Client: How does an antibody hold a patch of mostly β-strand surface where greasy side chains lie among lysine, histidine and glutamine? My target is N(4)-acetylcytidine amidohydrolase from Gallibacterium.

Target sequence: MKEITFYQCFRENILNGSKTITIRDDSEKDFKIGSIIDVFTFEQHQWFAKIKILAVTPIQFSQLTEMHAQQENMTLTELKQVIRQIYPNVEQLFVIHYQLVSTDGVNER

Starting Fv: VH: QVQLVQSGAEVKKPGASVKVSCKAFGYTLTNYLIHWVRQAPGQGLEWVGWILYGDAYTNYAQKFQGRVTMTRDTSISTAYMELSRLRSDDTAVYYCARSGGRSLALVIWGQGTMVTVSS VL: DIQMTQSPSSVSASVGDRVTIACRASESISNYLNWYQQRPGKAPQLLIYAASNLQSGVPSRFSGSGSGTDFTLTINSLQPEDFATYYCQQDYGEHYTFGGGTKLEIK

This is the structural model for those sequences.
Amino acid sequence: MKEITFYQCFRENILNGSKTITIRDDSEKDFKIGSIIDVFTFEQHQWFAKIKILAVTPIQFSQLTEMHAQQENMTLTELKQVIRQIYPNVEQLFVIHYQLVSTDGVNER
Amino acid sequence: QVQLVQSGAEVKKPGASVKVSCKAFGYTLTNYLIHWVRQAPGQGLEWVGWILYGDAYTNYAQKFQGRVTMTRDTSISTAYMELSRLRSDDTAVYYCARSGGRSLALVIWGQGTMVTVSS
Amino acid sequence: DIQMTQSPSSVSASVGDRVTIACRASESISNYLNWYQQRPGKAPQLLIYAASNLQSGVPSRFSGSGSGTDFTLTINSLQPEDFATYYCQQDYGEHYTFGGGTKLEIK
């Protein structure tokens, strides 16, 4: 996979480093470790960053923890609600850890 | 600003193991990589690997696979590198380093730990 | 792994000289190339990141250029404190690699 999308509402937290993982289903698990990929908004397909893939690890929905919620910059209750809205019936998920490489907003301190 | 402080010099015999620590000061985020880089006397820099969040998220240079173990205790802001089955050519200064958050580049470096392996 | 070849391995120069150091990658690394300075007995210090971006606090006499496989570090008007060893390093691949280093000595 060479690109990834996020809802616009996550853009700021990705850029400021408070959101450092994304949790996806089986259809988006095939990122190569060490690859650098382009990041777009889901709603408008607007490029806003490059990220480097650090790890892709399987997890069951029932195994989500406060640590995952912290890395997503939300409460565990919110995280579970967001995941169920996107993936209503999926138990097998994948935690993608990434590191910010570059952004469209180098001048946006 | 972030500062990395490493454990003191070690003298070891061939076949032993060494564990070097790297403690972070002035910083609370847990999402950065800690890299380890070594330098034999009179030689260049050699990347050993990185660690993120314990054993599950490590990446080692091929040369060190099977001999290096990197761990992290986030409760005390400390990373560790353990190298086993030491041999004389493992004699080097071992540095920990990390990025500053704006790029992948290694901005913040520890002072280095000399590990001497001799019979 | 991506090999980094640095040249020359050493260079002698005088204060005020202009020095150019080359680094070549075994495959394209885009602009994911960093330069470090290491003074004797000290940890390396970042000079240039992403091929051409000057790290904060680094004097403007240092500059970097290149992309793909061929990269250059240039030092204009050498100062006494610039006599050190310089390393290139790629962070494009899964495993990071350093060049062999270039020792800059006073003539």

Consultant: It must cover the nonpolar groups while giving buried polar ones hydrogen-bond partners. Every structure and binding outcome here is computed, not measured.

Numbering runs sequentially along each chain, and residues without a chain label are the target's. Initially, heavy-chain L33 and W50 cover L54, while heavy-chain L104 lies against K52, Q99 and V101. Light-chain D91 and G93 make backbone hydrogen bonds to K52.

Client: Would you expect heavy-chain N31→S/Y53→F with light-chain Y32→E to loosen the hold?

Consultant: Yes, the predicted hold loosens greatly. Originally, heavy-chain N31 rests on T20, heavy-chain Y53 grazes Q71, and light-chain Y32 covers I36 and V101. The variant cannot be placed reliably, and this round cannot apportion blame.

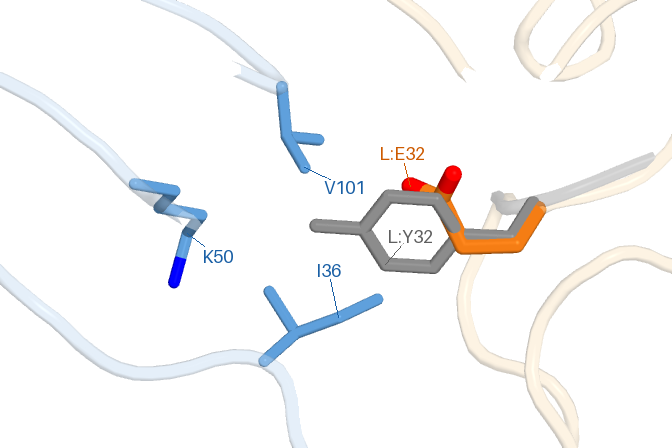
Light-chain Y32→E is overlaid on the earlier pose near I36, K50 and V101, with the old side chain gray, the new orange and target residues blue. Each close-up shows one of several predicted models, with close polar atoms joined by dashes; the discussion ignores those that don't recur across predictions.

Client: Would heavy-chain Y57→F/S99→E/G101→T tighten or loosen the grip?

Consultant: Loosen it, by prediction. Heavy-chain Y57 hydrogen-bonds to T57 and heavy-chain S99 to Q99, while heavy-chain G101 has no steady partner. Losing both hydroxyls may matter, but the new arrangement is uncertain.

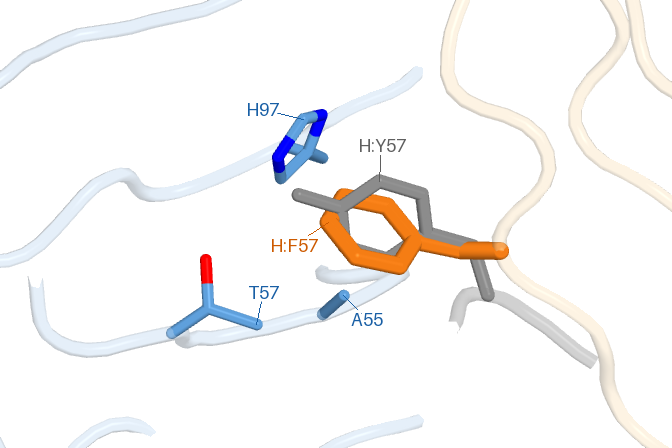
Heavy-chain Y57→F is shown with A55, T57 and H97.

Client: Describe the affinity change from heavy-chain L52→F/Y53→F with light-chain Y92→L.

Consultant: Predicted affinity falls sharply. Heavy-chain L52, in CDR-H2, sits against H97, and light-chain Y92 skims G34, I36 and K52. A ring might crowd H97, though no dependable pose supports that guess.

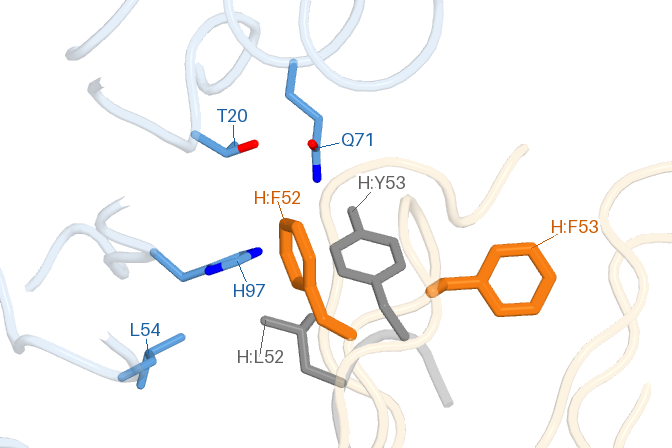
Heavy-chain L52→F/Y53→F appears with T20, L54, Q71 and H97.

Client: Is heavy-chain Y53→F with light-chain Y32→F a gain-of-affinity pair?

Consultant: No, it greatly reduces computed affinity. The rings that lay by Q71 and over I36 and V101 each lose only a hydroxyl. Those contacts don't explain so large a drop, and the new ones are unresolved.

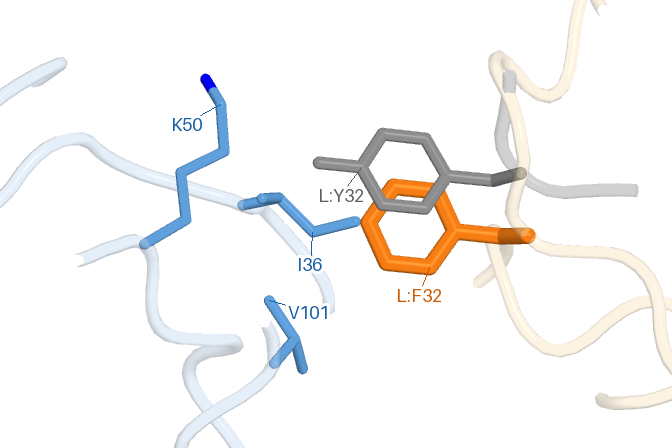
Light-chain Y32→F is drawn with I36, K50 and V101.

Client: How does heavy-chain Y57→W with light-chain Y92→S stack up against the incumbent?

Consultant: Far behind on predicted binding, with no trustworthy pose. Heavy-chain Y57 fits against A55, T57 and H97, where tryptophan may be too bulky. The serine also removes a ring near K52, so either could be responsible.

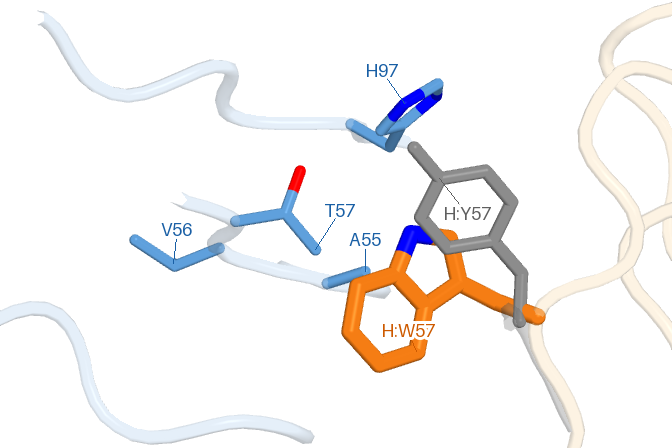
Heavy-chain Y57→W is overlaid on the earlier pose beside A55, V56, T57 and H97.

Client: Would you expect heavy-chain S99→N alone to loosen the hold?

Consultant: Yes, the modelled hold loosens. This CDR-H3 serine hydrogen-bonds to Q99. Asparagine's placement is unclear, but glutamate here also accompanied a loss, suggesting that the space suits a short polar group.

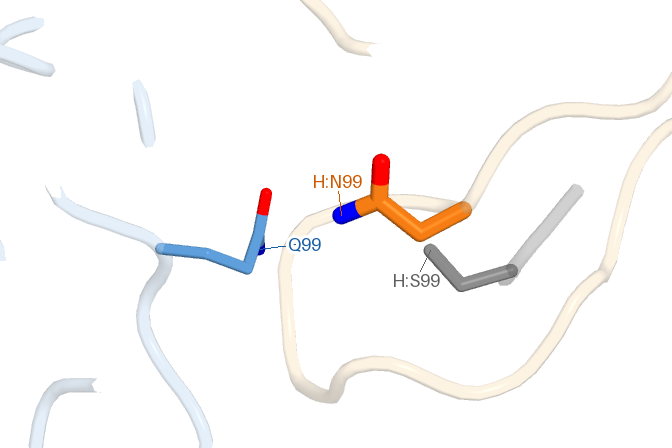
Heavy-chain S99→N is shown with the target's Q99.

Client: Would heavy-chain L52→D/Y57→W tighten or loosen the grip?

Consultant: Loosen it considerably, the prediction says. Both original side chains lean on H97. Aspartate might in principle pair with histidine, but no convincing pose emerges; burying a charge or accommodating the larger ring may cost too much.

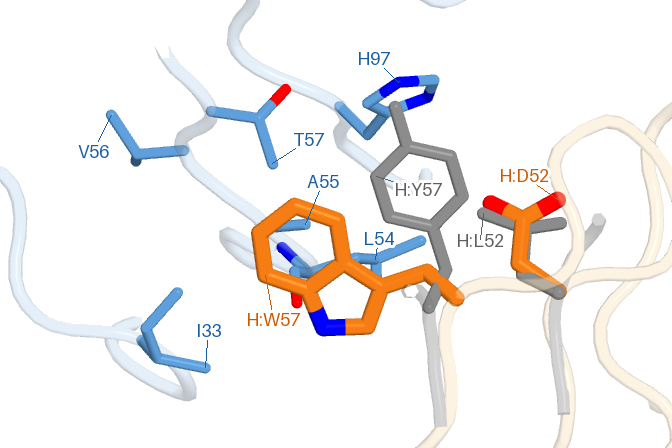
Heavy-chain L52→D/Y57→W is overlaid on the earlier pose among I33, L54, A55, V56, T57 and H97.

Client: What happens to affinity with heavy-chain L52→Y and light-chain D91→Y?

Consultant: Predicted affinity drops steeply. The original residues meet H97 and K52, respectively. A backbone bond like that to K52 can survive replacement, but two added rings may disturb the fit. Their positions remain uncertain.

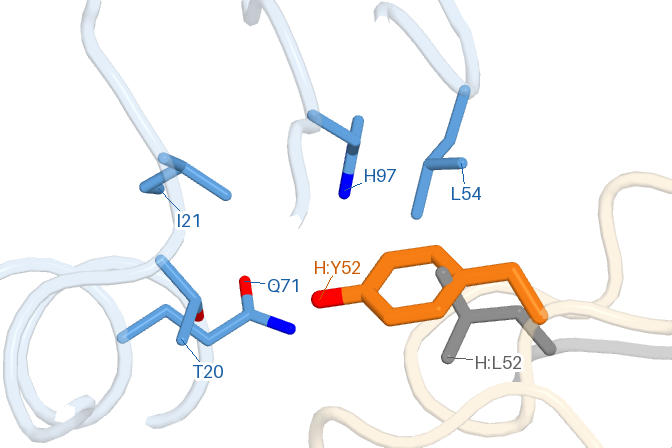
Heavy-chain L52→Y appears with T20, I21, L54, Q71 and H97.

Client: Does heavy-chain L52→D/L104→Y gain affinity?

Consultant: No, expected affinity is much lower. One leucine touches H97; the other nestles among K52, Q99 and V101. Compact nonpolar groups plausibly suit both spots, although the variant has no settled pose and neither replacement is isolated.

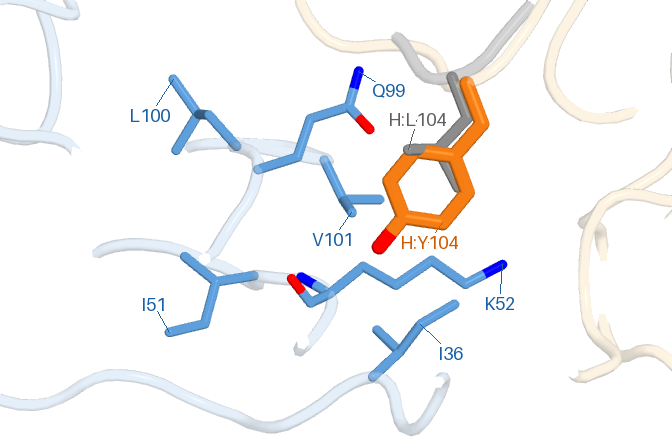
Heavy-chain L104→Y is overlaid on the earlier pose with I36, I51, K52, Q99, L100 and V101.

Client: How does light-chain Y32→E/G93→K/E94→A compare with the incumbent?

Consultant: Far behind it in modelled binding. Beforehand, the tyrosine covers I36 and V101, the glycine bonds to K52, and the glutamate brushes I33 and G34. A new lysine could repel K52, but the resulting geometry is unknown.

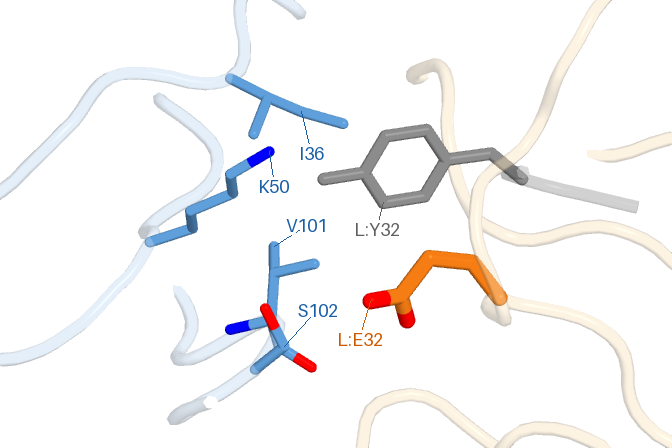
Light-chain Y32→E is drawn with I36, K50, V101 and S102.

Client: Would light-chain Y32→E by itself loosen the hold?

Consultant: Yes, the predicted hold weakens severely. Although the variant cannot be positioned with confidence, I infer that a carboxylate is a poor substitute for this CDR-L1 ring over nonpolar I36 and V101. That could suffice to explain both earlier losses containing it, without clearing the accompanying replacements.

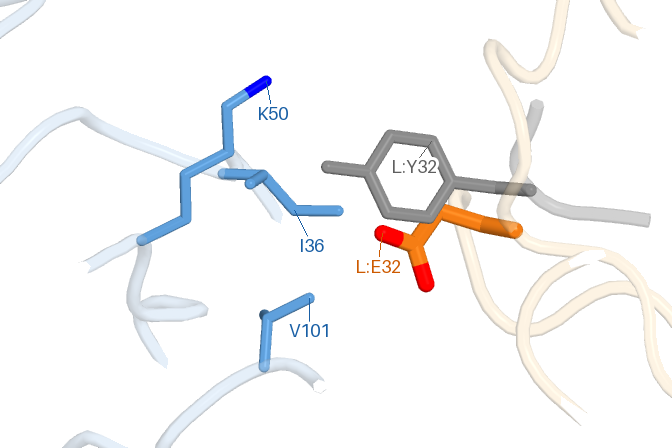
Light-chain Y32→E is shown with I36, K50 and V101.

Client: Would heavy-chain Y53→Q with light-chain Y96→D tighten or loosen the grip?

Consultant: Neither, likely: predicted binding is about level, so the starting design remains the incumbent. The tyrosines only graze Q71 and K52, respectively, and their replacements find no steady partners. Heavy-chain N31 now meets Q71, perhaps compensating. Heavy-chain Y53's hydroxyl thus seems dispensable here, which cautions against blaming its removal for earlier losses.

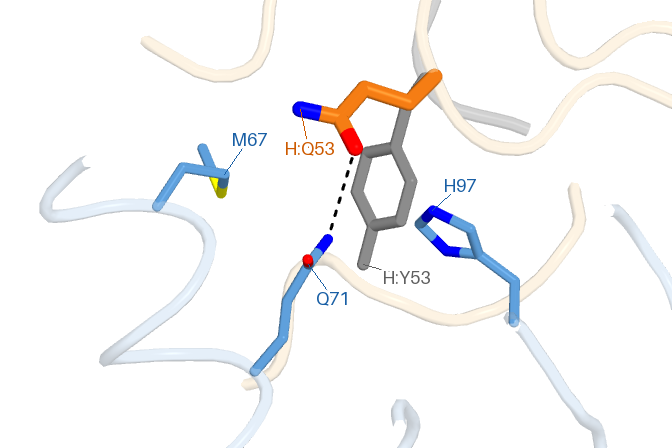
Heavy-chain Y53→Q appears with M67, Q71 and H97.

Client: Describe the affinity change from heavy-chain T30→I.

Consultant: Predicted affinity rises, making this the incumbent. The CDR-H1 threonine has no consistent contact, whereas isoleucine reaches M67 on a helix, probably burying more nonpolar surface. Elsewhere, light-chain Y92 gains a backbone hydrogen bond to K52, while heavy-chain Y57 loses its bond to T57 and its contact with H97.

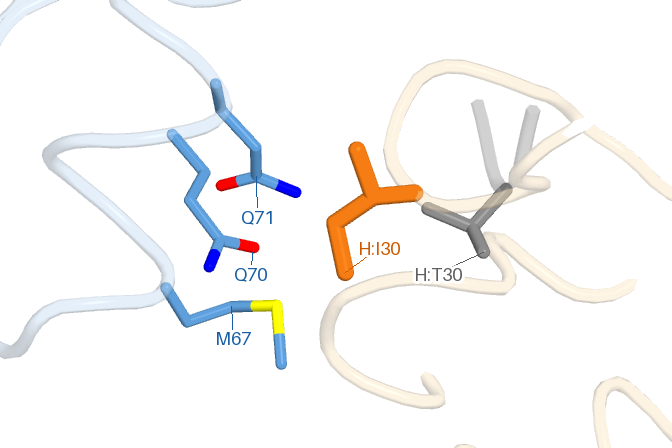
Heavy-chain T30→I is drawn with M67, Q70 and Q71.

Client: Is heavy-chain T28→S/D55→P/Y57→I a gain-of-affinity combination?

Consultant: Yes, computed affinity improves, and all three carry forward. Heavy-chain S28 brushes Q70, where threonine had no steady contact. Heavy-chain P55 stays against H97 but gives up the aspartate's hydrogen bond to it. Heavy-chain I57 keeps the contact with A55 and drops that with T57. Proline may stiffen CDR-H2, but the contacts neither explain the gain nor single out a replacement.

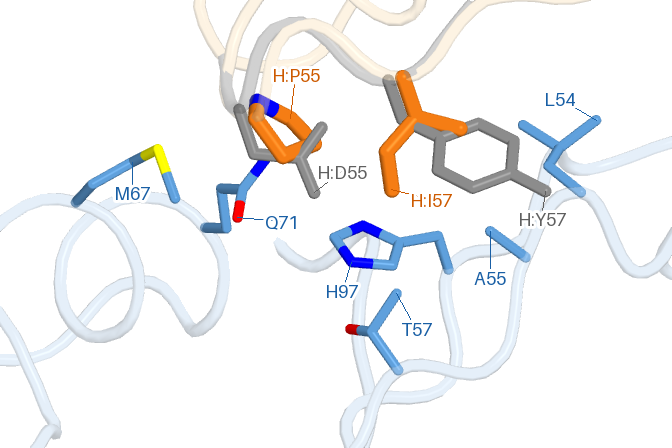
Heavy-chain D55→P/Y57→I is shown with L54, A55, T57, M67, Q71 and H97.

Client: How does heavy-chain G100→A/S103→N stack up against that incumbent?

Consultant: Ahead on predicted binding, so both are kept. Heavy-chain position 100 has no stable contact either way, and heavy-chain N103 skims Q99, L100 and V101 as serine did. However, heavy-chain R102 gains a hydrogen bond to T103, so the pair may act by shaping CDR-H3.

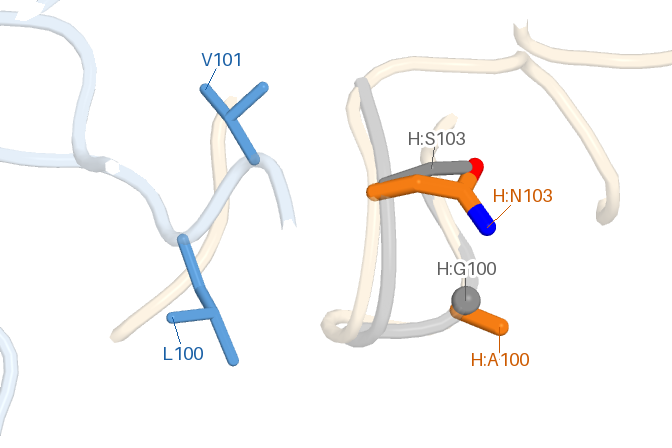
Heavy-chain G100→A/S103→N appears with the target's L100 and V101.

Client: Which design is best overall?

Consultant: The one carrying heavy-chain T28→S/T30→I/D55→P/Y57→I/G100→A/S103→N, with the light chain unchanged. Its predicted binding is far better than the start's, and its interface is confidently modelled.

Final sequence: VH: QVQLVQSGAEVKKPGASVKVSCKAFGYSLINYLIHWVRQAPGQGLEWVGWILYGPAITNYAQKFQGRVTMTRDTSISTAYMELSRLRSDDTAVYYCARSAGRNLALVIWGQGTMVTVSS VL: DIQMTQSPSSVSASVGDRVTIACRASESISNYLNWYQQRPGKAPQLLIYAASNLQSGVPSRFSGSGSGTDFTLTINSLQPEDFATYYCQQDYGEHYTFGGGTKLEIK

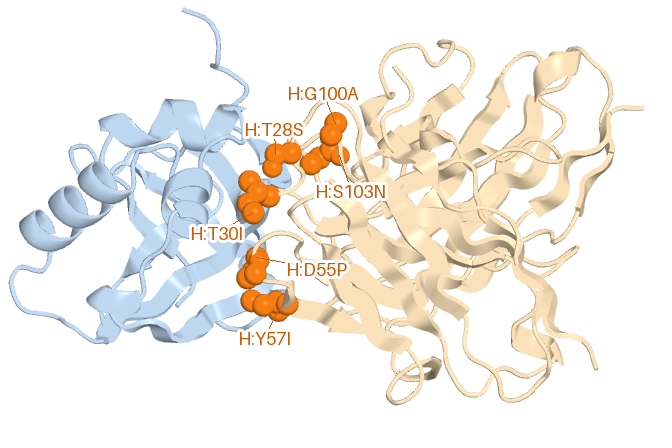
The whole final complex shows the target pale blue, the binder pale orange and the side chains that differ from the start as orange spheres.

Client: What does this target want from a binder?

Consultant: The predictions favor nonpolar cover across the strands: heavy-chain L33, W50 and L52 on L54, heavy-chain P55 and I57 around H97, heavy-chain L104 by V101, and light-chain Y32 over I36 and V101. Extending that cover to M67 with heavy-chain I30 is the only gain traced to a single replacement.

They also favor polar partners: small heavy-chain S99 for Q99, heavy-chain N31 for T20, and heavy-chain R102 for T103 and the L15 backbone. K52 takes backbone bonds from light-chain D91, Y92 and G93, plus a hydrogen bond from light-chain Y96.

They disfavor glutamate at light-chain 32 and longer polar side chains at heavy-chain 99. Rings or aspartate at heavy-chain 52, tryptophan at heavy-chain 57, phenylalanine at heavy-chain 53 and tyrosine at heavy-chain 104 also look risky, though that evidence comes only from combined replacements.